A minibinder against dual specificity protein phosphatase 23

The target is dual specificity protein phosphatase 23: MMQMLVELVYGLYMLVSCNQGPVSMAERPSSFSWVIQGKLCALAFPHRAENIRWLYKEGVRHLVSLTYRLPPVDSCPNLNSIHMKIEDFTPPTIEQVDRFIHIVESNSIIGEAVAVHCQWGRGRTGTMIACYFVKTRKISGQEAIEEIRRIRPGSIETYDQEKMVIQYYQQLKSRGEV

The starting design is a minibinder of 68 residues: MKLEFRYITISPEDFSDEETIDYLIKYAYHKIVSHFKKNNLDLKLVPELMKKVKVYKKGDYWYVEYEN

Predicted complex (target, then binder):
């Protein structure tokens, strides 16, 4: 929640808006939340340049875009834009999941947070994060689905997306990784 | 066969009503398709069922409902 001083002159208001809160309704991307504080966050499509710059100020260094079109990432060239197109309402491929997990884990080592988004930050985004939980927490697909839905209500929208999370656990077992 | 579902949500702030309606109609379609796949039902029936889907806004909330 953004903190705003009642007696704000524009200077103080700008300082508050650099952090977050009601002024960040113009800056903070919709549906933003940390999944793992300082490491992995999720959001809806960040429509505005101010959204991209806000992510960078929050410590995000890598933005994984699951949508067909990219958000306005040119507005912040120091933010690493990674485009992994997934058709709306469908699951990621196993290769995309493996790549996403590698991006999160390898950048966590150097203290660089990763953001992932789709259109509403629910279906494709939730599926990707559930798969991340399957791998990194060594839990079943069903447990991972329940966990991301607890953190981000409405996550994972279709039967095929749920199946992918469950199948990813089986894939990891066959690879000796869980 | 009776299909019954109700979904209540808040759209992301930067989304227009038109974009939200379009998304929620697609959401309903995929929920119906998901139900049919789970139960090995004929997907050719889905277009007629979509005619009974209602999407509307009440206050700050969006509703997606199927009416038998």
């Amino acid at each position: 929640m953004m903190q705003m001083l009642v007696e704000l002159v524009y200077g103080l208001y700008m300082l508050v808006s650099c952090n977050q809160g009601p002024v960040s309704m113009a800056e903070r991307p919709s549906s933003f939340s940390w999944v793992i504080q300082g490491k992995l966050c999720a959001l809806a499509f960040p429509h505005r340049a101010e959204n991209i710059r806000w992510l960078y100020k929050e410590g995000v260094r890598h933005l994984v875009s699951l949508t067909y079109r990219l958000p306005p990432v040119d507005s912040c060239p120091n933010l690493n834009s990674i485009h992994m197109k997934i058709e709306d309402f469908t699951p990621p491929t196993i290769e995309q999941v493996d790549r996403f997990i590698h991006i999160v884990e390898s950048n966590s080592i150097i203290g660089e947070a990763v953001a992932v988004h789709c259109q509403w930050g629910r279906g494709r985004t939730g599926t990707m994060i559930a798969c991340y939980f399957v791998k990194t927490r060594k839990i079943s697909g069903q447990e991972a689905i329940e966990e991301i839905r607890r953190i981000r209500p409405g996550s994972i929208e279709t039967y095929d997306q749920e199946k992918m999370v469950i199948q990813y656990y089986q894939q990891l077992k066959s690879r000796g990784e869980v | 066969m009776k299909l019954e579902f109700r979904y209540i949500t808040i759209s992301p702030e930067d989304f227009s009503d038109e974009e939200t309606i379009d998304y929620l109609i697609k959401y309903a379609y995929h929920k119906i398709v998901s139900h049919f796949k789970k139960n090995n039902l004929d997907l050719k029936l889905v277009p007629e069922l979509m005619k009974k889907v209602k999407v509307y806004k009440k206050g700050d909330y969006w509703y997606v409902e199927y009416e038998n």

The site consists largely of target loops that present aromatic side chains among charged ones. The binder's first strand hydrogen bonds to target R122, and the loop after it lies against target S30, A44, H47, R48 and W120. The binder's first helix then runs from target W120 past F89, E157 and T158 to Y159. All structures and changes in binding described here are computed, not measured in the lab. Each step is compared with the parent, the best design up to that point.

The first step, L24Y in the binder's first helix, scores below the starting design. The leucine rests against target W120, while the tyrosine variant cannot be placed reliably on the target. A larger ring with a polar tip may fit poorly beside the indole, although there are no dependable new contacts to show this. L24 is retained.

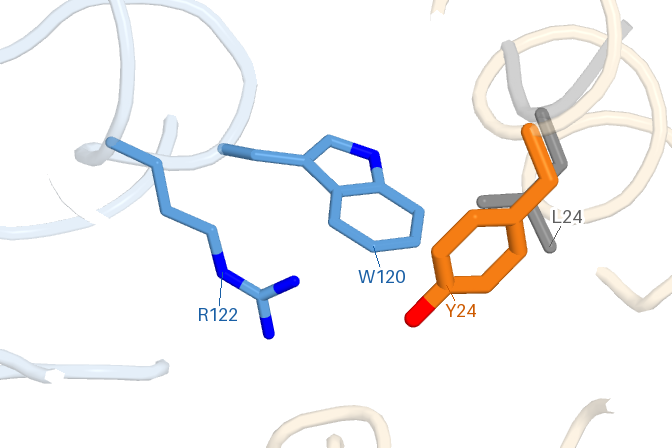
L24Y is laid onto the parent's pose near target W120 and R122, with the old side chain in gray, the new one in orange and target residues in blue. The close-ups each come from a single predicted structure, whose polar contacts are dashed; only those that persist from model to model count as bonds in the text.

F15T, in the binder's loop, gives a predicted gain. The phenylalanine contacts target H47, Q119 and W120, whereas the smaller threonine only grazes W120. Elsewhere, binder D14 meets target H47, binder E13 forms a salt bridge with target R48, and binder Y7 reaches target G154. Binder T9 and Y27 lose their packing against target W120 and E157, respectively, and binder S34 loses a hydrogen bond to the backbone of target Y159. Removing the bulky ring plausibly lets the loop settle more comfortably. The F15T variant becomes the parent.

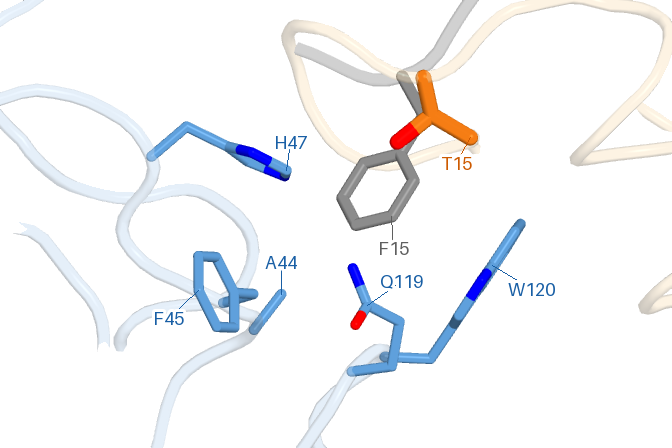
F15T is shown with target A44, F45, H47, Q119 and W120.

P12W + K26I scores far below this parent. In the loop, binder P12 sits against target A44 and W120, and in the helix, binder K26 lies against target F89. The variant has no dependable binding geometry. Tryptophan replaces a compact residue that restrains the backbone, and isoleucine replaces a long, flexible chain with a branched one. Either could be responsible, and neither is kept.

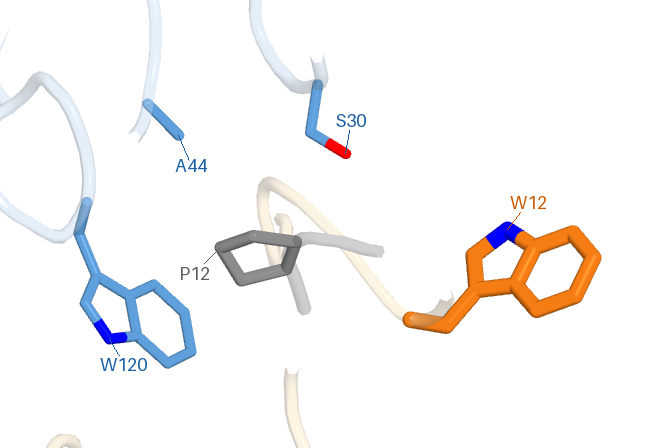
P12W is overlaid on the parent's pose beside target S30, A44 and W120.

Y23I, in the helix, brings a large predicted loss. The tyrosine contacts target F89, W120 and E157 and also hydrogen bonds to E157, so it serves both the aromatic and the acidic parts of the site. With isoleucine, the binder's placement becomes uncertain. The shorter, purely nonpolar side chain probably cannot span these partners, and it has no group to replace the hydroxyl.

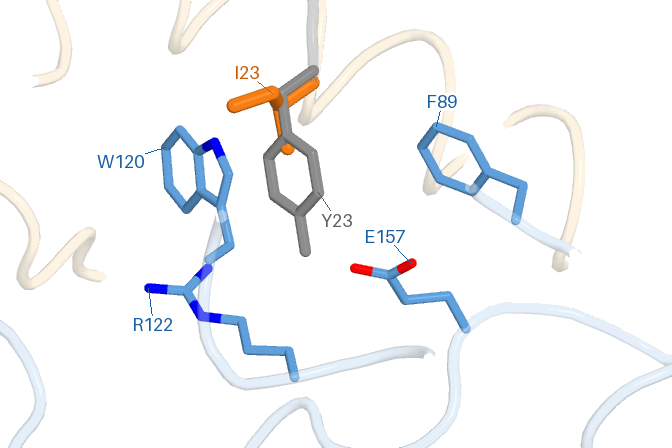
Y23I is laid onto the parent's pose among target F89, W120, R122 and E157.

P12I + Y23L is predicted to impair binding severely. The substitutions remove the proline next to target A44 and W120 and the tyrosine next to target F89, W120 and E157, and no reliable arrangement of the complex emerges. The result agrees with the idea that an aliphatic residue is inadequate at binder position 23, but the simultaneous loop change prevents assigning the loss to leucine.

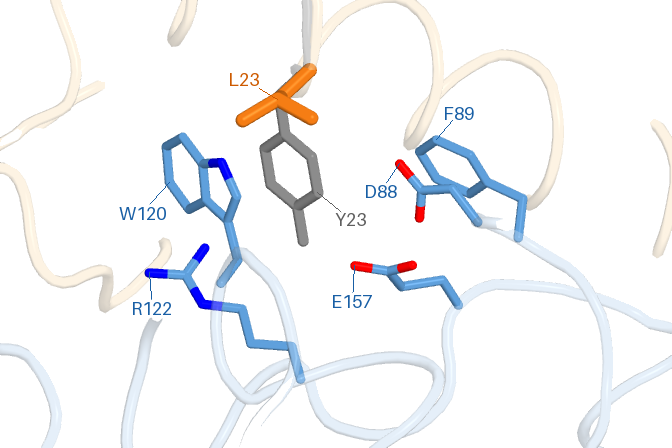
Y23L is overlaid on the parent's pose with target D88, F89, W120, R122 and E157.

H30T, farther along the helix, also scores far below the parent. The histidine touches target F89 and T158, linking separate loops of the site, and the variant's contacts cannot be established. Threonine is shorter and, being branched near the backbone, less suited to a helix. Lost reach or a less stable helix could therefore account for the result. H30 stays.

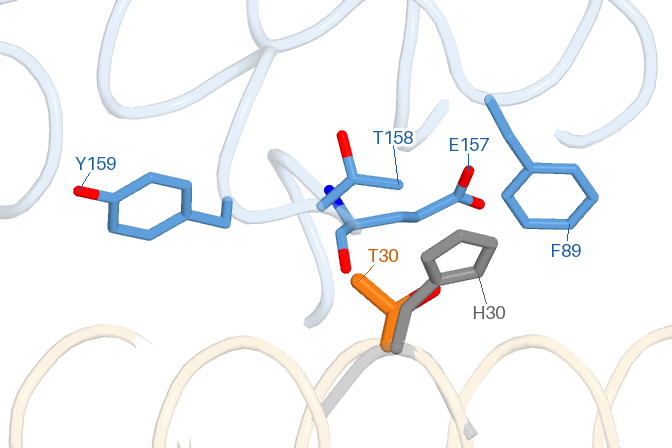
H30T is laid onto the parent's pose near target F89, E157, T158 and Y159.

E13Y, in the loop, leaves predicted binding about the same. The glutamate forms a salt bridge with target R48 and a backbone hydrogen bond to target S30. Tyrosine preserves the backbone bond and exchanges the salt bridge for packing against target V23, P29 and S30. The binder shifts, with its D14 and Y27 meeting target R48 and E157, respectively, its S34 bonding again to target Y159, and its Y7 leaving target G154. These changes appear to balance, and the parent is unchanged.

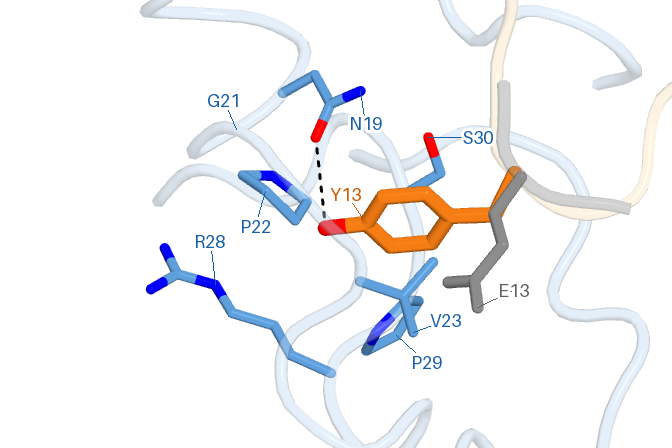
E13Y is shown near target V23, R28, P29 and S30, with the parent laid onto the new pose.

The helix substitution K26L produces a large predicted loss. Leucine contacts target F89, as the lysine does. Elsewhere, binder S34 gains a hydrogen bond to the backbone of target Y159 and binder Y7 loses touch with target G154. These modest differences do not explain so large an effect. Lysine is kept, and the step shows that preserving a contact need not preserve predicted binding.

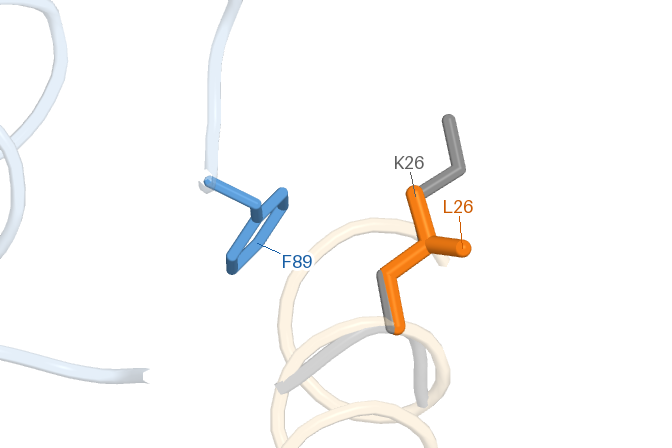
K26L is shown beside target F89, with the parent superposed on the new pose.

Y23K scores below the parent. Lysine stays against target W120 and forms salt bridges with target D88 and E157, but gives up the tyrosine's contact with target F89. In the shifted complex, binder E19 hydrogen bonds to target Q119 and binder L24 meets target W120. Meanwhile, binder Y7 loses target R122 and G154, and binder E13 loses target R48. Pairing with the acids may explain why lysine costs less than isoleucine, but it does not make up for the tyrosine, which stays.

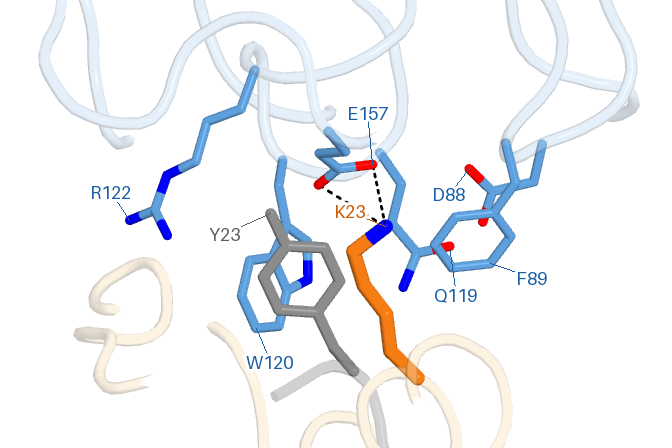
Y23K is shown among target D88, F89, Q119, W120, R122 and E157.

D14Y + K38R is predicted to impair binding. In the loop, tyrosine maintains the aspartate's contact with target H47 and adds packing and a hydrogen bond to target R48. In the helix, arginine reproduces the lysine's contact with target Y159 and its salt bridge with target E162. The binder as a whole, however, adopts a different pose. The local contacts offer no clear reason for the loss, and neither substitution can be singled out. Both are dropped.

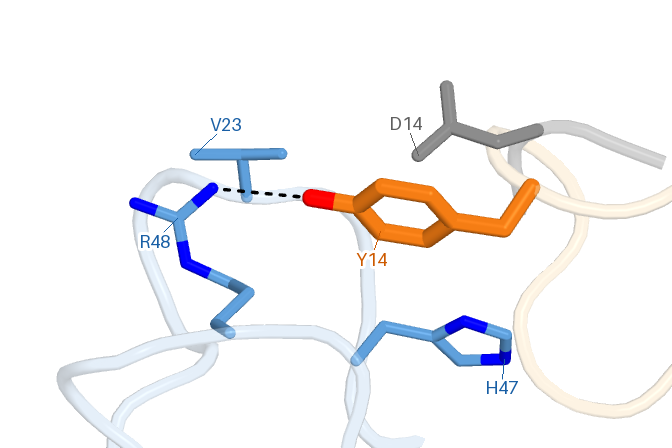
D14Y is shown with target V23, H47 and R48, with the parent laid onto the new pose.

Y23W results in a predicted loss. Tryptophan still contacts target F89, W120 and E157, but its hydrogen bond goes to target D88 instead of E157. The binder moves, gaining helix contacts along target E157 to Y159 while losing the backbone bond from binder I10 to target R122 and the contact of binder Y7 with target G154. Like lysine, tryptophan offers reach and a polar group, and it fares better than isoleucine. Tyrosine seems to combine these features in the most suitable geometry and remains in place.

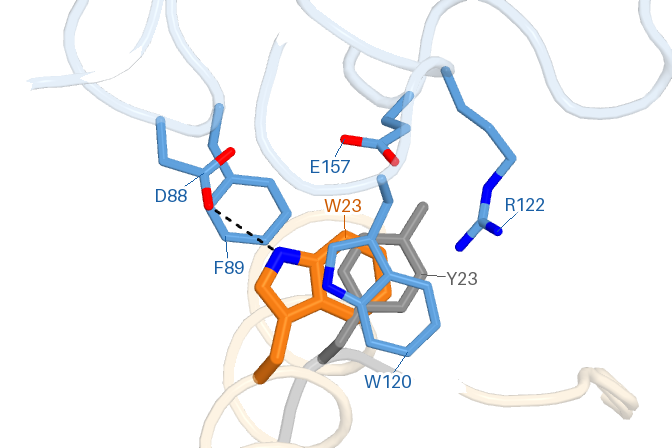
Y23W is shown with target D88, F89, W120, R122 and E157.

With E13H, the design scores about level with the parent. Histidine gives up the salt bridge to target R48, keeps the backbone hydrogen bond to target S30 and adds a side-chain bond to the same serine as the pose shifts. As with tyrosine at this position, the surviving backbone interaction may be what makes the change tolerable. The substitution is not carried forward.

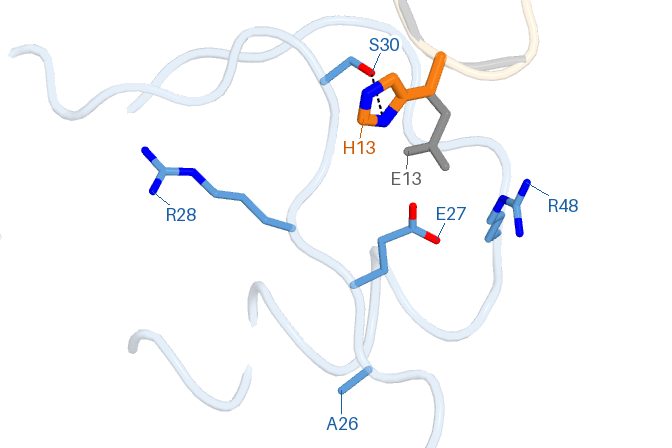
E13H is shown near target A26, E27, R28, S30 and R48.

Y7I, on the first strand, is predicted to improve binding. The tyrosine hydrogen bonds to target R122 and touches target G154, whereas isoleucine merely brushes target L8. The binder shifts and also loses the backbone bond from its I10 to target R122. In exchange, binder Y27 contacts target E157 and hydrogen bonds to the backbone of target G154, and binder K31 bonds to the backbone of target I156. The benefit is probably indirect, with a smaller strand residue allowing the helix to engage more closely. Y7I joins F15T in the parent.

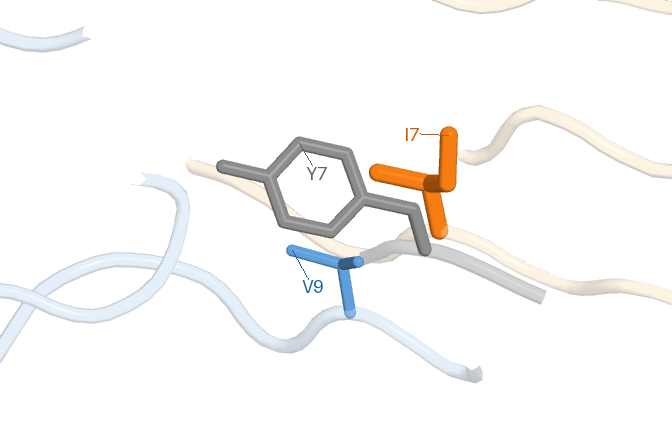
Y7I is shown near target V9, with the preceding parent laid onto the new pose.

Y27L + Y66M scores far above that design. In the helix, leucine keeps the contact with target E157 but cannot make the tyrosine's hydrogen bond to target G154. Binder position 66, on the third strand, has no persistent contact with the target as either tyrosine or methionine. Leucine may fit more easily or favor the helix, and methionine may affect the binder's own packing, but the contacts do not explain the gain or divide the credit. Both substitutions enter the parent.

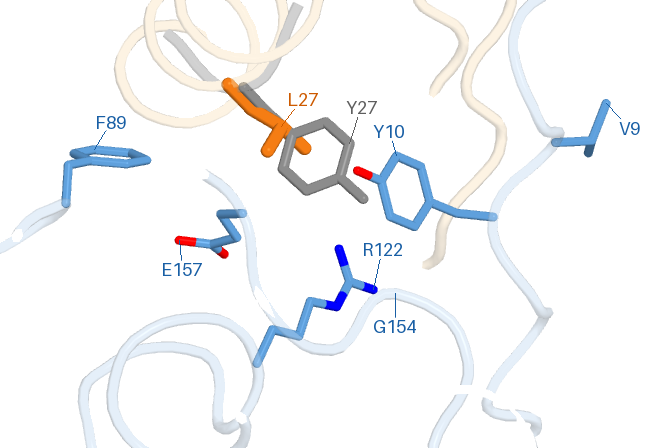
Y27L is shown among target V9, Y10, F89, R122, G154 and E157.

I8H, on the first strand, scores below the new parent. The isoleucine makes only glancing contact with target G11, and histidine finds no consistent partner. As the pose shifts, binder E13 pairs with target R48 and binder T15 meets target W120, but binder T9 loses its hydrogen bond to target R122 and binder S11 leaves W120. Isoleucine favors strands, so it may help to position its neighbors despite contributing little contact itself. I8 is retained.

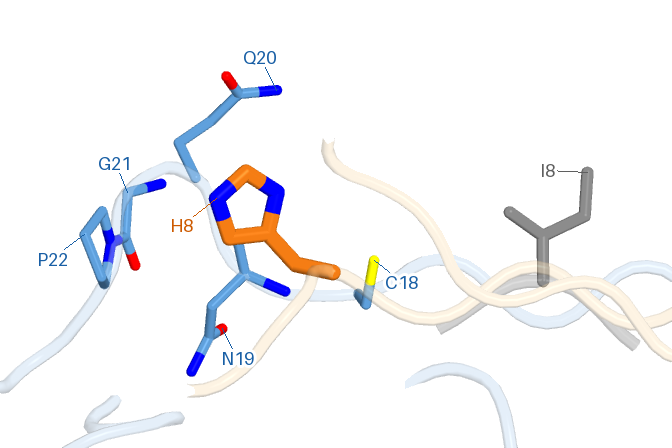
I8H is shown near target C18, N19, Q20, G21 and P22, with the parent superposed on the new pose.

K31Q, in the helix, makes no appreciable difference to predicted binding. The lysine lies against target Y10 and E157 and bonds to the backbone of target I156, but it also places a positive charge near target R149. Glutamine instead bonds to the backbone of target E157. Relief of the repulsion may offset the lost packing. The parent keeps K31.

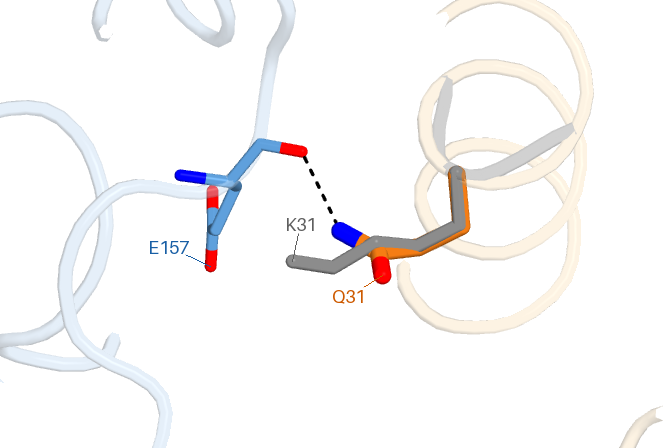
K31Q is shown beside target E157, with the parent laid onto the new pose.

E13Y, now made in the parent carrying Y7I + F15T + Y27L + Y66M, gives a predicted loss. Here the tyrosine lies against target V23, S24 and M25, and the backbone hydrogen bond to target S30 disappears. Binder T15 gains contact with target W120 in the shifted pose, but binder T9, S11 and P12 lose their interactions with target R122, W120 and A44, respectively. The same substitution is neutral in the earlier parent, where the S30 bond survives, which suggests that this position tolerates change only while the loop stays seated. E13 is kept.

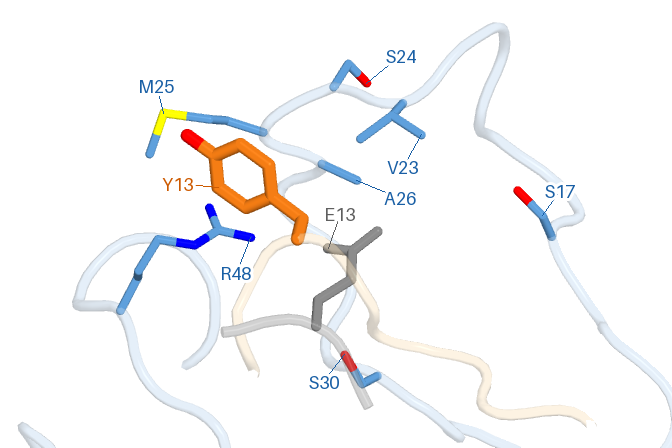
E13Y is shown with target V23, S24, M25, S30 and R48.

The best design overall carries Y7I + F15T + Y27L + Y66M. It scores far above the start, and its interface is predicted with confidence.

Its sequence is: MKLEFRIITISPEDTSDEETIDYLIKLAYHKIVSHFKKNNLDLKLVPELMKKVKVYKKGDYWYVEMEN

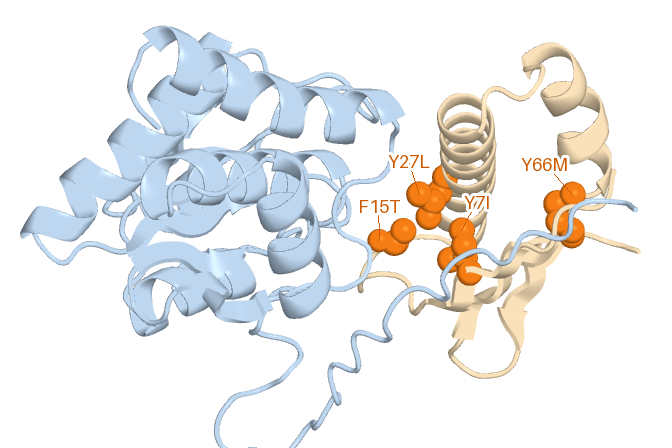
The whole final complex is shown with the target in pale blue, the binder in pale orange and the side chains that differ from the start as orange spheres.

For this target, the predictions favor a binder helix that covers target F89 and W120 while offering a hydrogen bond to target E157. Binder Y23 does both, and aliphatic, basic and larger aromatic replacements all score lower. The predictions also favor histidine over threonine at binder position 30, lysine over leucine at 26, and leucine over tyrosine at 24. Farther along the helix, binder S34, K37 and K38 lie against target Y159, with the positive charge of K38 paired to target E162. Binder position 31 accepts either lysine or glutamine as a partner for the target's backbone.

In the strand and loop, the favored arrangement has binder T9 bonded to target R122, a compact P12 against target A44 and W120, the backbone of binder residue 13 bonded to target S30, and an acidic D14 beside target H47 and R48. Isoleucine at binder position 7 and threonine at 15 are preferred to the original aromatics, isoleucine is preferred to histidine at 8, and L27 and M66 are favored as a pair. The changes to avoid are those that put shorter side chains against target F89 or add bulk that displaces the loop, even when the new side chain makes contacts of its own.